A phenylalanine is the only aromatic residue at this site on the stage II sporulation protein of the Amycolatopsis methanolica group. It sits in a loop just ahead of a helix lined with leucines and valines.

The target sequence is: MVGRLDDGQSRGMGVAASGRGEVEWMVSSGPEEVGDSEPVVVVEPRQDATVVHVAGELDMLTAPQVEAAVLREVRSAADVIVLDLSRVTFLGLQGLSIIVVAQEEAGDTEVRVVASTPVTLRPLQLTQIDRLVDVYGSLAEALAPATPQPGEPGRSVRQ

The starting design, a helical minibinder of 71 residues, is: SLREIILELIKERLRRMFDENGVNDPEIRAQLREIEEGAKDIQDLEQRLRDLPELPPEYQPVLRIFFRRRR

The predicted pose of the binder on its target:
Amino acid sequence: MVGRLDDGQSRGMGVAASGRGEVEWMVSSGPEEVGDSEPVVVVEPRQDATVVHVAGELDMLTAPQVEAAVLREVRSAADVIVLDLSRVTFLGLQGLSIIVVAQEEAGDTEVRVVASTPVTLRPLQLTQIDRLVDVYGSLAEALAPATPQPGEPGRSVRQ
Amino acid sequence: SLREIILELIKERLRRMFDENGVNDPEIRAQLREIEEGAKDIQDLEQRLRDLPELPPEYQPVLRIFFRRRR
């Protein structure tokens, strides 16, 4: 039986204002190509949410740039931020930290995470972080309202 | 800080993994406790775990989920 993490110590540590990092938002120059050590972060504003697409590896080498980009969007007064990890090829400990920091910094902003493959879903489940944040199996599900609203067309913004 | 909370969640998960896999070797348990008590942040924890030479084979696939061994 996988044990439950029951620390009950989510103290108000929301003062971890580490979002001052300067990060270039990069659009991959290869449309489907993701380098092993080079993450791609693309911010896609939409009508009801801002989608932050992350591709590549999230590990201790790449996490600082991704964290800065994610926290900037979380702090930008959007009502909903969707962290789309569907093209992440490795989700390491530092990447898991980004997700939880985003949730802690969210304030009134709702944070939704897309983890559509075992590469991202397995680490979230093993650490029970999926119990701390809302995780969706697809971007369409993450963009739907809380009621059963069909998928938003999501194709109205540039990539 | 939230990073400290996450660090403790990960430490707790690691402890549970050892319990669930029946690892009772006192030396391994002492090494893991020393790592947990000494690690200051997630980066430090990851490095210390990478330096462990004697983890039972059943733990290796799970550790690979958490960090890349080739770095």

All structures and outcomes here are computed, so any change in binding is a prediction and has not been measured. Each mutant is built from the working design, the best so far, and compared with it. Residues numbered above 71 belong to the target, and lower numbers belong to the binder unless stated otherwise.

What happens with E20Y/Q43V, in the binder's first and third helices? The mutant ranks far worse and is dropped. Glu20 has no lasting contact with the target, and Gln43 only grazes the target's Met60 and Gln94, yet with both replaced the complex cannot be modelled reliably. Valine is a poorer helix former than glutamine, which may matter, but the contacts do not explain the loss.

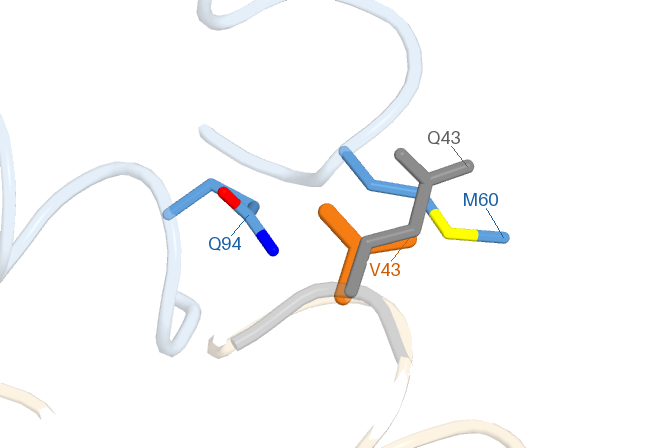
Q43V near the target's Met60 and Gln94, overlaid on the earlier pose, with the old side chain gray, the new one orange and target residues blue. Throughout, dashed lines are the polar contacts of just the one model drawn; a bond that most other predictions lack is treated as absent in the text.

How does I6L/L9R fare, with both substitutions in the first helix? It ranks better and becomes the working design. Ile6 rests against Val100, whereas Leu6 also reaches Leu96, Ser97 and Ile129. Leu9 only brushes Leu132, whereas Arg9 lies along Gln128 and Leu132 and hydrogen bonds to the Gln128 backbone. Leucine branches farther from the main chain than isoleucine and seems to fit this largely hydrophobic patch, while arginine offers a long stem with a polar tip. Either or both could be responsible.

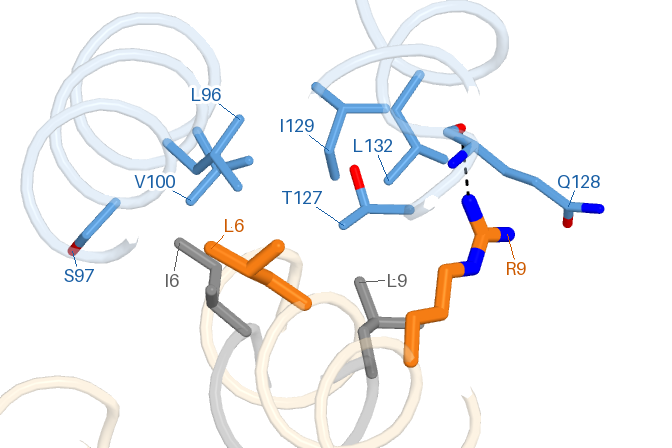
I6L/L9R with the target's Leu96, Ser97, Val100, Gln128, Ile129 and Leu132.

What does R9P do at that same position? This mutant ranks far worse and is discarded. No dependable binding arrangement emerges. Proline cannot supply arginine's hydrogen bond to Gln128 or reach along Leu132. It also lacks the backbone NH needed in mid-helix, so it probably distorts the helix that presents Leu6.

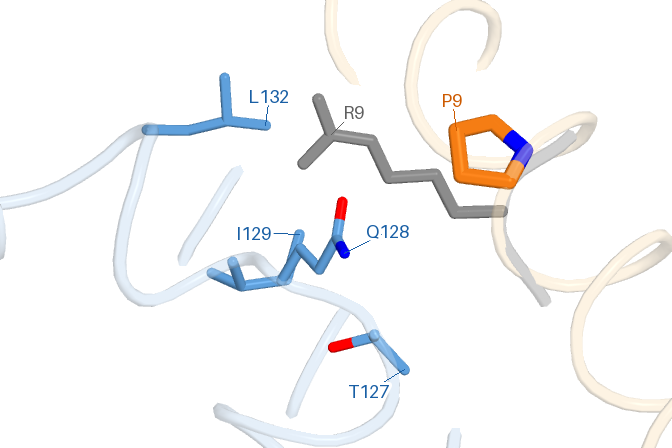
R9P overlaid on the earlier pose, near the target's Thr127, Gln128, Ile129 and Leu132.

Where does L2I/R3Y/R9Y/E46I land? It ranks far worse, and the working design stands. Before the change, Leu2 touches Gln103, Glu104 and Leu132, Arg3 forms salt bridges with Glu104 and Glu105, Arg9 bonds to Gln128, and Glu46 hydrogen bonds to Gln94. Afterward the binder cannot be placed with confidence. Losing so many charged partners at once is a plausible cause, but no single substitution can be blamed.

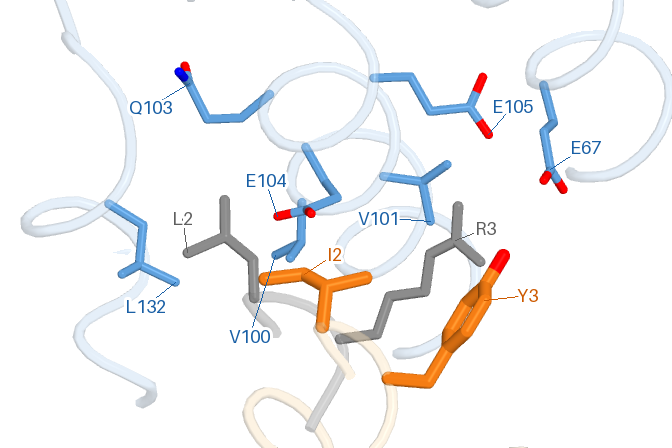
L2I/R3Y beside the target's Val100, Val101, Gln103, Glu104, Glu105 and Leu132.

What comes of L2Y/R9K? The pair ranks worse and is not kept. Tyr2 retains Gln103 and Glu104 but trades Leu132 for Val100. Lys9 still hydrogen bonds to Gln128 and lies against it and Thr127, but it too leaves Leu132. Giving up that hydrophobic neighbor may be the cost, although the two substitutions cannot be separated.

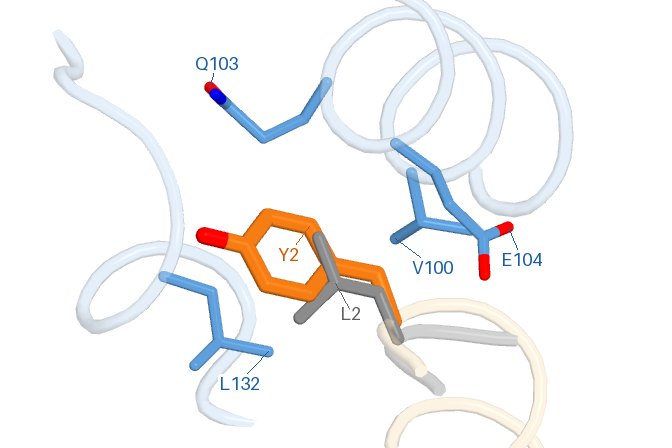
L2Y with the target's Val100, Gln103, Glu104 and Leu132.

How does the binder take I5V/Q47G/I65V/R68F, spread along its chain? The result ranks far worse and is set aside. Val5 skims Leu132 as Ile5 does, Gly47 gives up a faint touch on the target's Met60, and Val65 still meets Leu126. Phe68 stays against Phe90 but loses Arg68's salt bridge to the target's Glu57. The binder also shifts, breaking the backbone-to-backbone hydrogen bond between Phe66 and Leu93. Glycine and valine may weaken their helices, but the source of the shift is unclear.

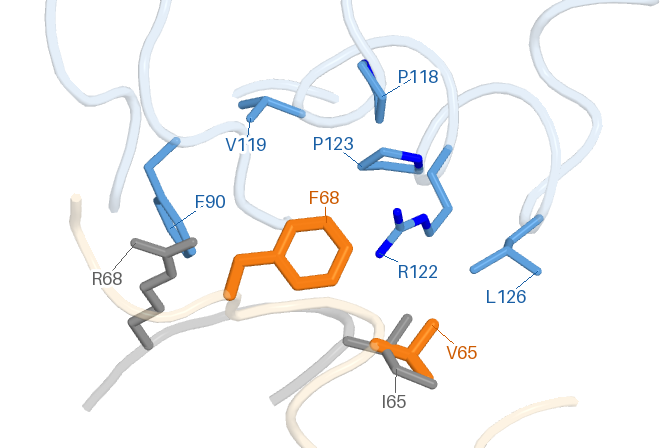
I65V/R68F near the target's Phe90, Arg122, Pro123 and Leu126, with the earlier binder overlaid on the new pose.

What is the effect of E46Q/R64G, in the third and fourth helices? This mutant ranks worse, so neither substitution stays. Gln46 still touches the target's Met60 and Leu93 but lacks Glu46's hydrogen bond to Gln94, perhaps because a neutral amide is a weaker acceptor than a carboxylate. Position 64 hardly meets Phe90 before or after, though glycine could loosen the helix. Elsewhere, Arg3 loses its salt bridge to Glu105, and Leu45 gains contact with Leu93.

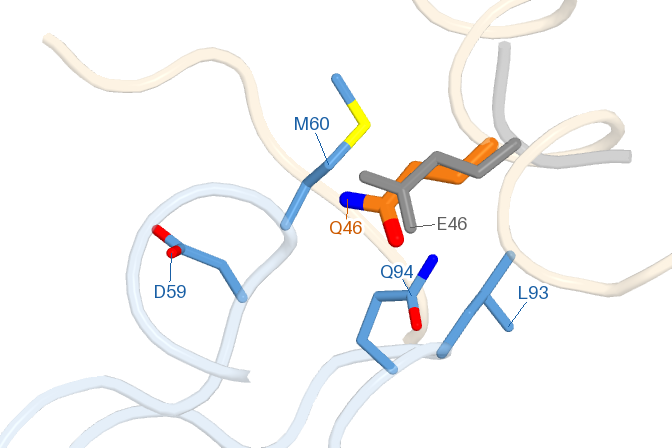
E46Q with the target's Asp59, Met60, Leu93 and Gln94.

What follows from I10V, the removal of one methylene group? It ranks better and is carried forward. Ile10 touches Leu93 and Thr127, while Val10 touches only Leu93. Since this substitution is made alone, the gain is its own. The shorter side chain may let the helix settle more comfortably, though the contacts show only a loss.

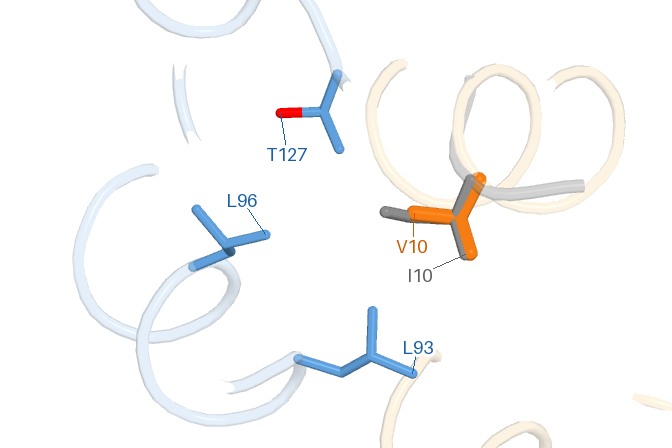
I10V with the target's Leu93, Leu96 and Thr127.

How does Q43K/Q47M/L52M/F67V compare? The mutant ranks better, and all four substitutions join the working design. Locally, little changes: Lys43 stays at the fringe of the target's Met60 and Gln94, Met47 lies against that methionine as Gln47 does, and Met52 remains off the interface. Val67 grazes Phe90, like Phe67, and now Leu93 too. Nearby, Phe66 gains Leu96 and Pro123, and Leu45 gains Leu93, while Leu6 lets go of Thr127. A better seated Phe66 may explain the improvement, but the credit belongs to the group.

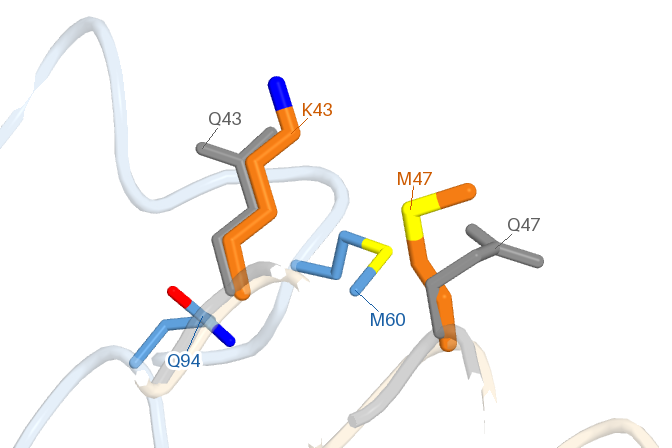
Q43K/Q47M beside the target's Met60 and Gln94.

What about R13A/I35A, which puts alanines in the first and second helices? This one ranks better and takes over as the working design. Ala13 keeps contact with Leu126 but cannot make Arg13's hydrogen bond to its backbone. Arg16, about a turn along the helix, supplies that bond instead, and Phe66 now reaches Leu126. Some contacts fade, including those of Arg9 with Leu132 and Leu45 with Leu93. A small residue at 13 may leave room for its neighbors, although Ala35, which is off the interface, could contribute through the fold.

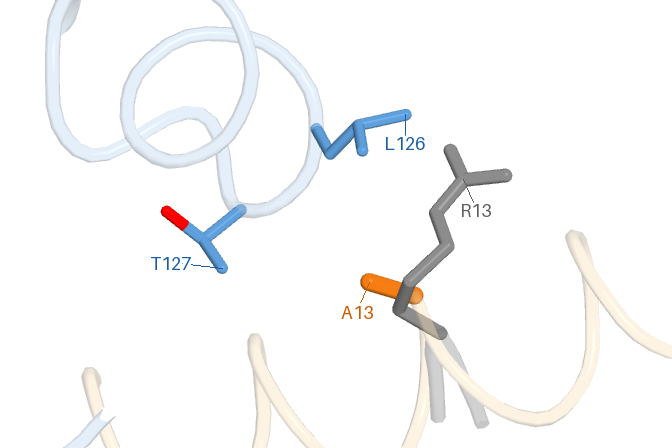
R13A with the target's Leu126 and Thr127.

What does A13D/F66K bring? It ranks far worse and is rejected. Phe66 normally sits among Leu93, Leu96, Pro123, Leu126 and Thr127. Lys66 leaves them all and merely brushes the target's Trp25 as the binder shifts, with Val62 taking over the backbone bond to Leu93. Asp13 scarcely reaches Leu126, and Arg16 loses its hydrogen bond there. Both substitutions put charge where nonpolar side chains meet a hydrophobic surface, a likely reason for the displacement.

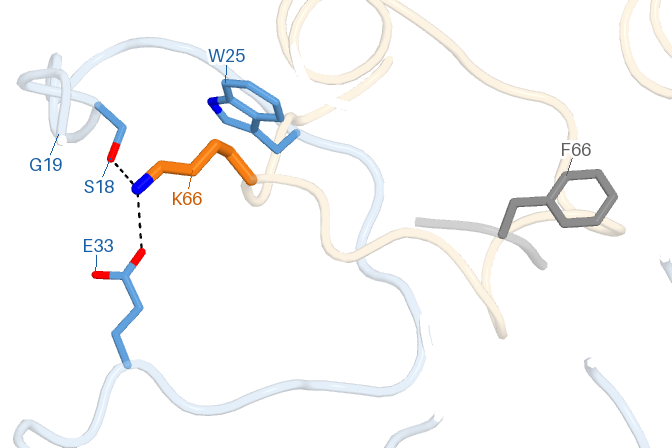
F66K with the target's Ser18, Gly19, Trp25 and Glu33, the earlier binder overlaid on the new pose.

How does R3K/E46F turn out? The mutant ranks worse, leaving the working design unchanged. Lys3 keeps Val101 but loses the salt bridges to Glu104 and Glu105 and the backbone hydrogen bond to Glu104. Phe46 lies against the target's Met60 and Gln94, but its ring cannot replace the hydrogen bond to Gln94. Arg16 also loses its bond to Leu126. Polar interactions disappear in several places, and this mutant alone cannot show which matter.

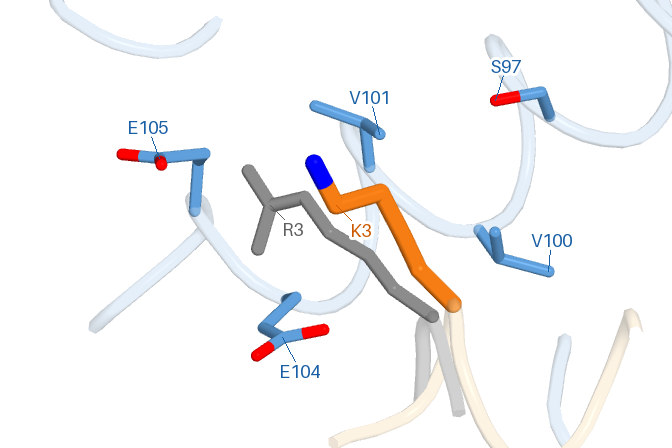
R3K with the target's Ser97, Val100, Val101, Glu104 and Glu105.

What happens under D51A/R64S, in the third and fourth helices? The ranking is about the same, and the pair is not adopted. Position 51 stays clear of the target, and Ser64, like Arg64, is only at the margin of Phe90. Neither charge appears to contribute much.

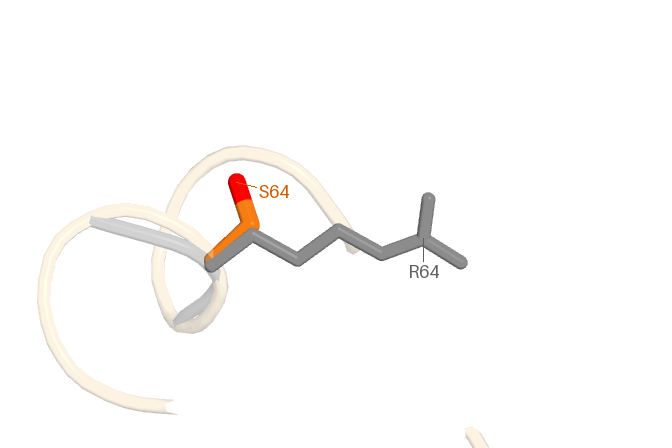
R64S, with no target residue close enough to be drawn.

What does P57L do in the binder's fourth helix? It ranks about level with the working design, which stays. Neither proline nor leucine makes a persistent contact here, so the added hydrophobic surface apparently has nothing on the target to meet.

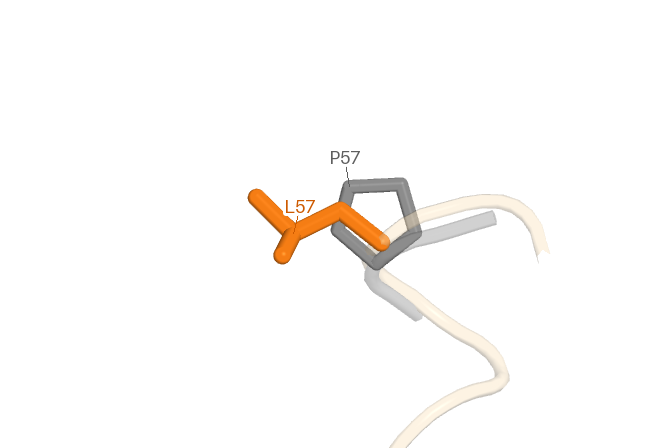
P57L, with no target residue near enough to show.

How does R68P fare in the binder's tail? It too ranks about the same and is not retained. Pro68 still rests on Phe90, but the salt bridge to the target's Glu57 is gone. Leu45 gains Leu93, and Ile65 gains Arg122 and Pro123. The bridge is either worth little or offset by these contacts, so its loss alone is unlikely to explain the earlier mutant containing R68F. Proline is also easier to accommodate in a loop than in mid-helix.

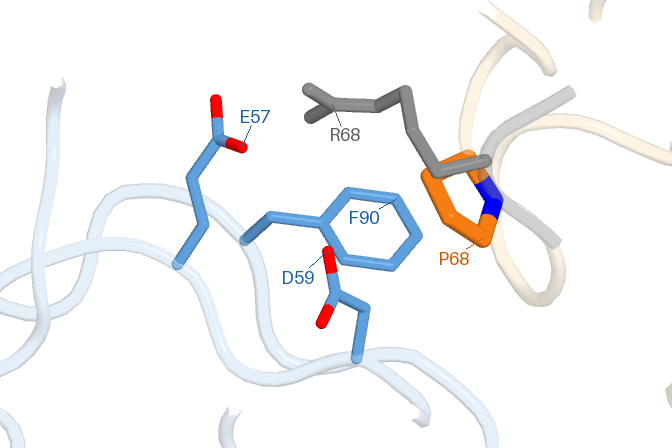
R68P with the target's Glu57, Asp59 and Phe90.

Where does R3K/I5V rank? It comes out roughly even, and the working design is kept. Lys3 again lacks the salt bridges, but this time holds the backbone hydrogen bond to Glu104 as well as contact with Val101. Val5 remains at the edge of Leu132. These salt bridges therefore seem dispensable, which suggests that E46F, alone or together with R3K, causes the drop in R3K/E46F.

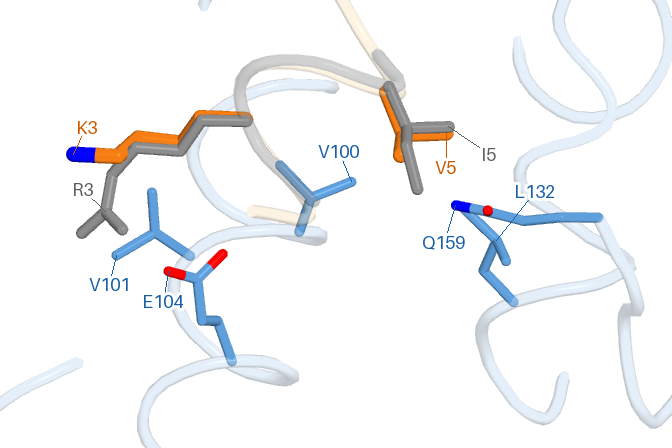
R3K/I5V near the target's Val100, Val101, Glu104 and Leu132, with the earlier binder overlaid on the new pose.

What is the outcome of R9L/R16F/E46I/F66D? It ranks far worse and is dropped. The prediction yields no trustworthy placement for the binder. The substitutions remove the side chains that hydrogen bond to Gln128, Leu126 and Gln94, and put a carboxylate in place of the Phe66 ring. Any of these could be costly, and their shares are unknown.

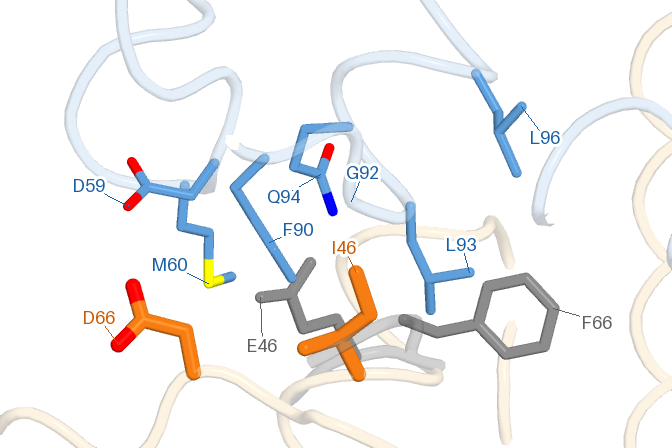
E46I/F66D overlaid on the earlier pose, with the target's Met60, Phe90, Leu93, Gln94 and Leu96.

The best design overall is the one reached with R13A/I35A, carrying I6L/L9R/I10V/R13A/I35A/Q43K/Q47M/L52M/F67V. It ranks far better than the start, and its interface is predicted with confidence.

Its sequence is: SLREILLERVKEALRRMFDENGVNDPEIRAQLREAEEGAKDIKDLEMRLRDMPELPPEYQPVLRIFVRRRR

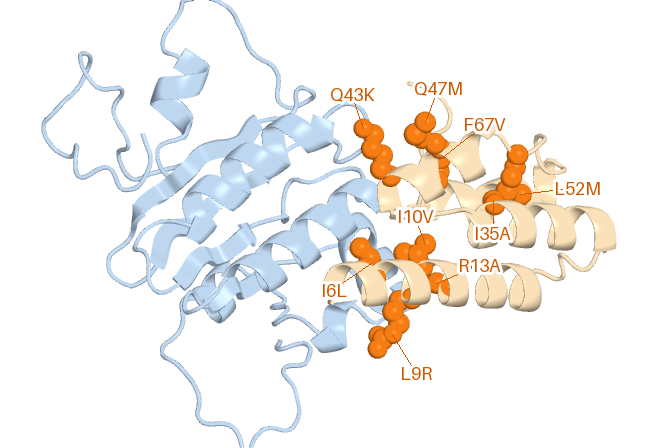
The whole final complex, with the target pale blue, the binder pale orange and side chains that differ from the start as orange spheres.

For this target, the predictions favor a closely fitted hydrophobic center. Phe66 sits between Leu93 and Leu126 and bonds to Leu93 through its backbone, while Leu6 covers Leu96, Val100 and Ile129. Small nonpolar residues suit positions 10 and 13. Ile42, Ile65, Met17 and Met47 complete the packing, with Leu2 against Gln103 and Glu104.

Around that center, the predictions favor long hydrogen-bonding side chains: Arg9 to the Gln128 backbone, Arg16 to the Leu126 backbone, and Glu46 to Gln94. Every mutant that replaces Glu46 or Phe66 ranks lower, though neither is ever changed alone. The outer salt bridges from Arg3 and Arg68 appear optional, and the substitutions tried at 51 and 57 make little difference. The changes to avoid are proline at position 9 and, less certainly, glycine within the helices, charge at 13 or 66, and nonpolar replacements for the hydrogen-bonding residues at 9, 16 and 46.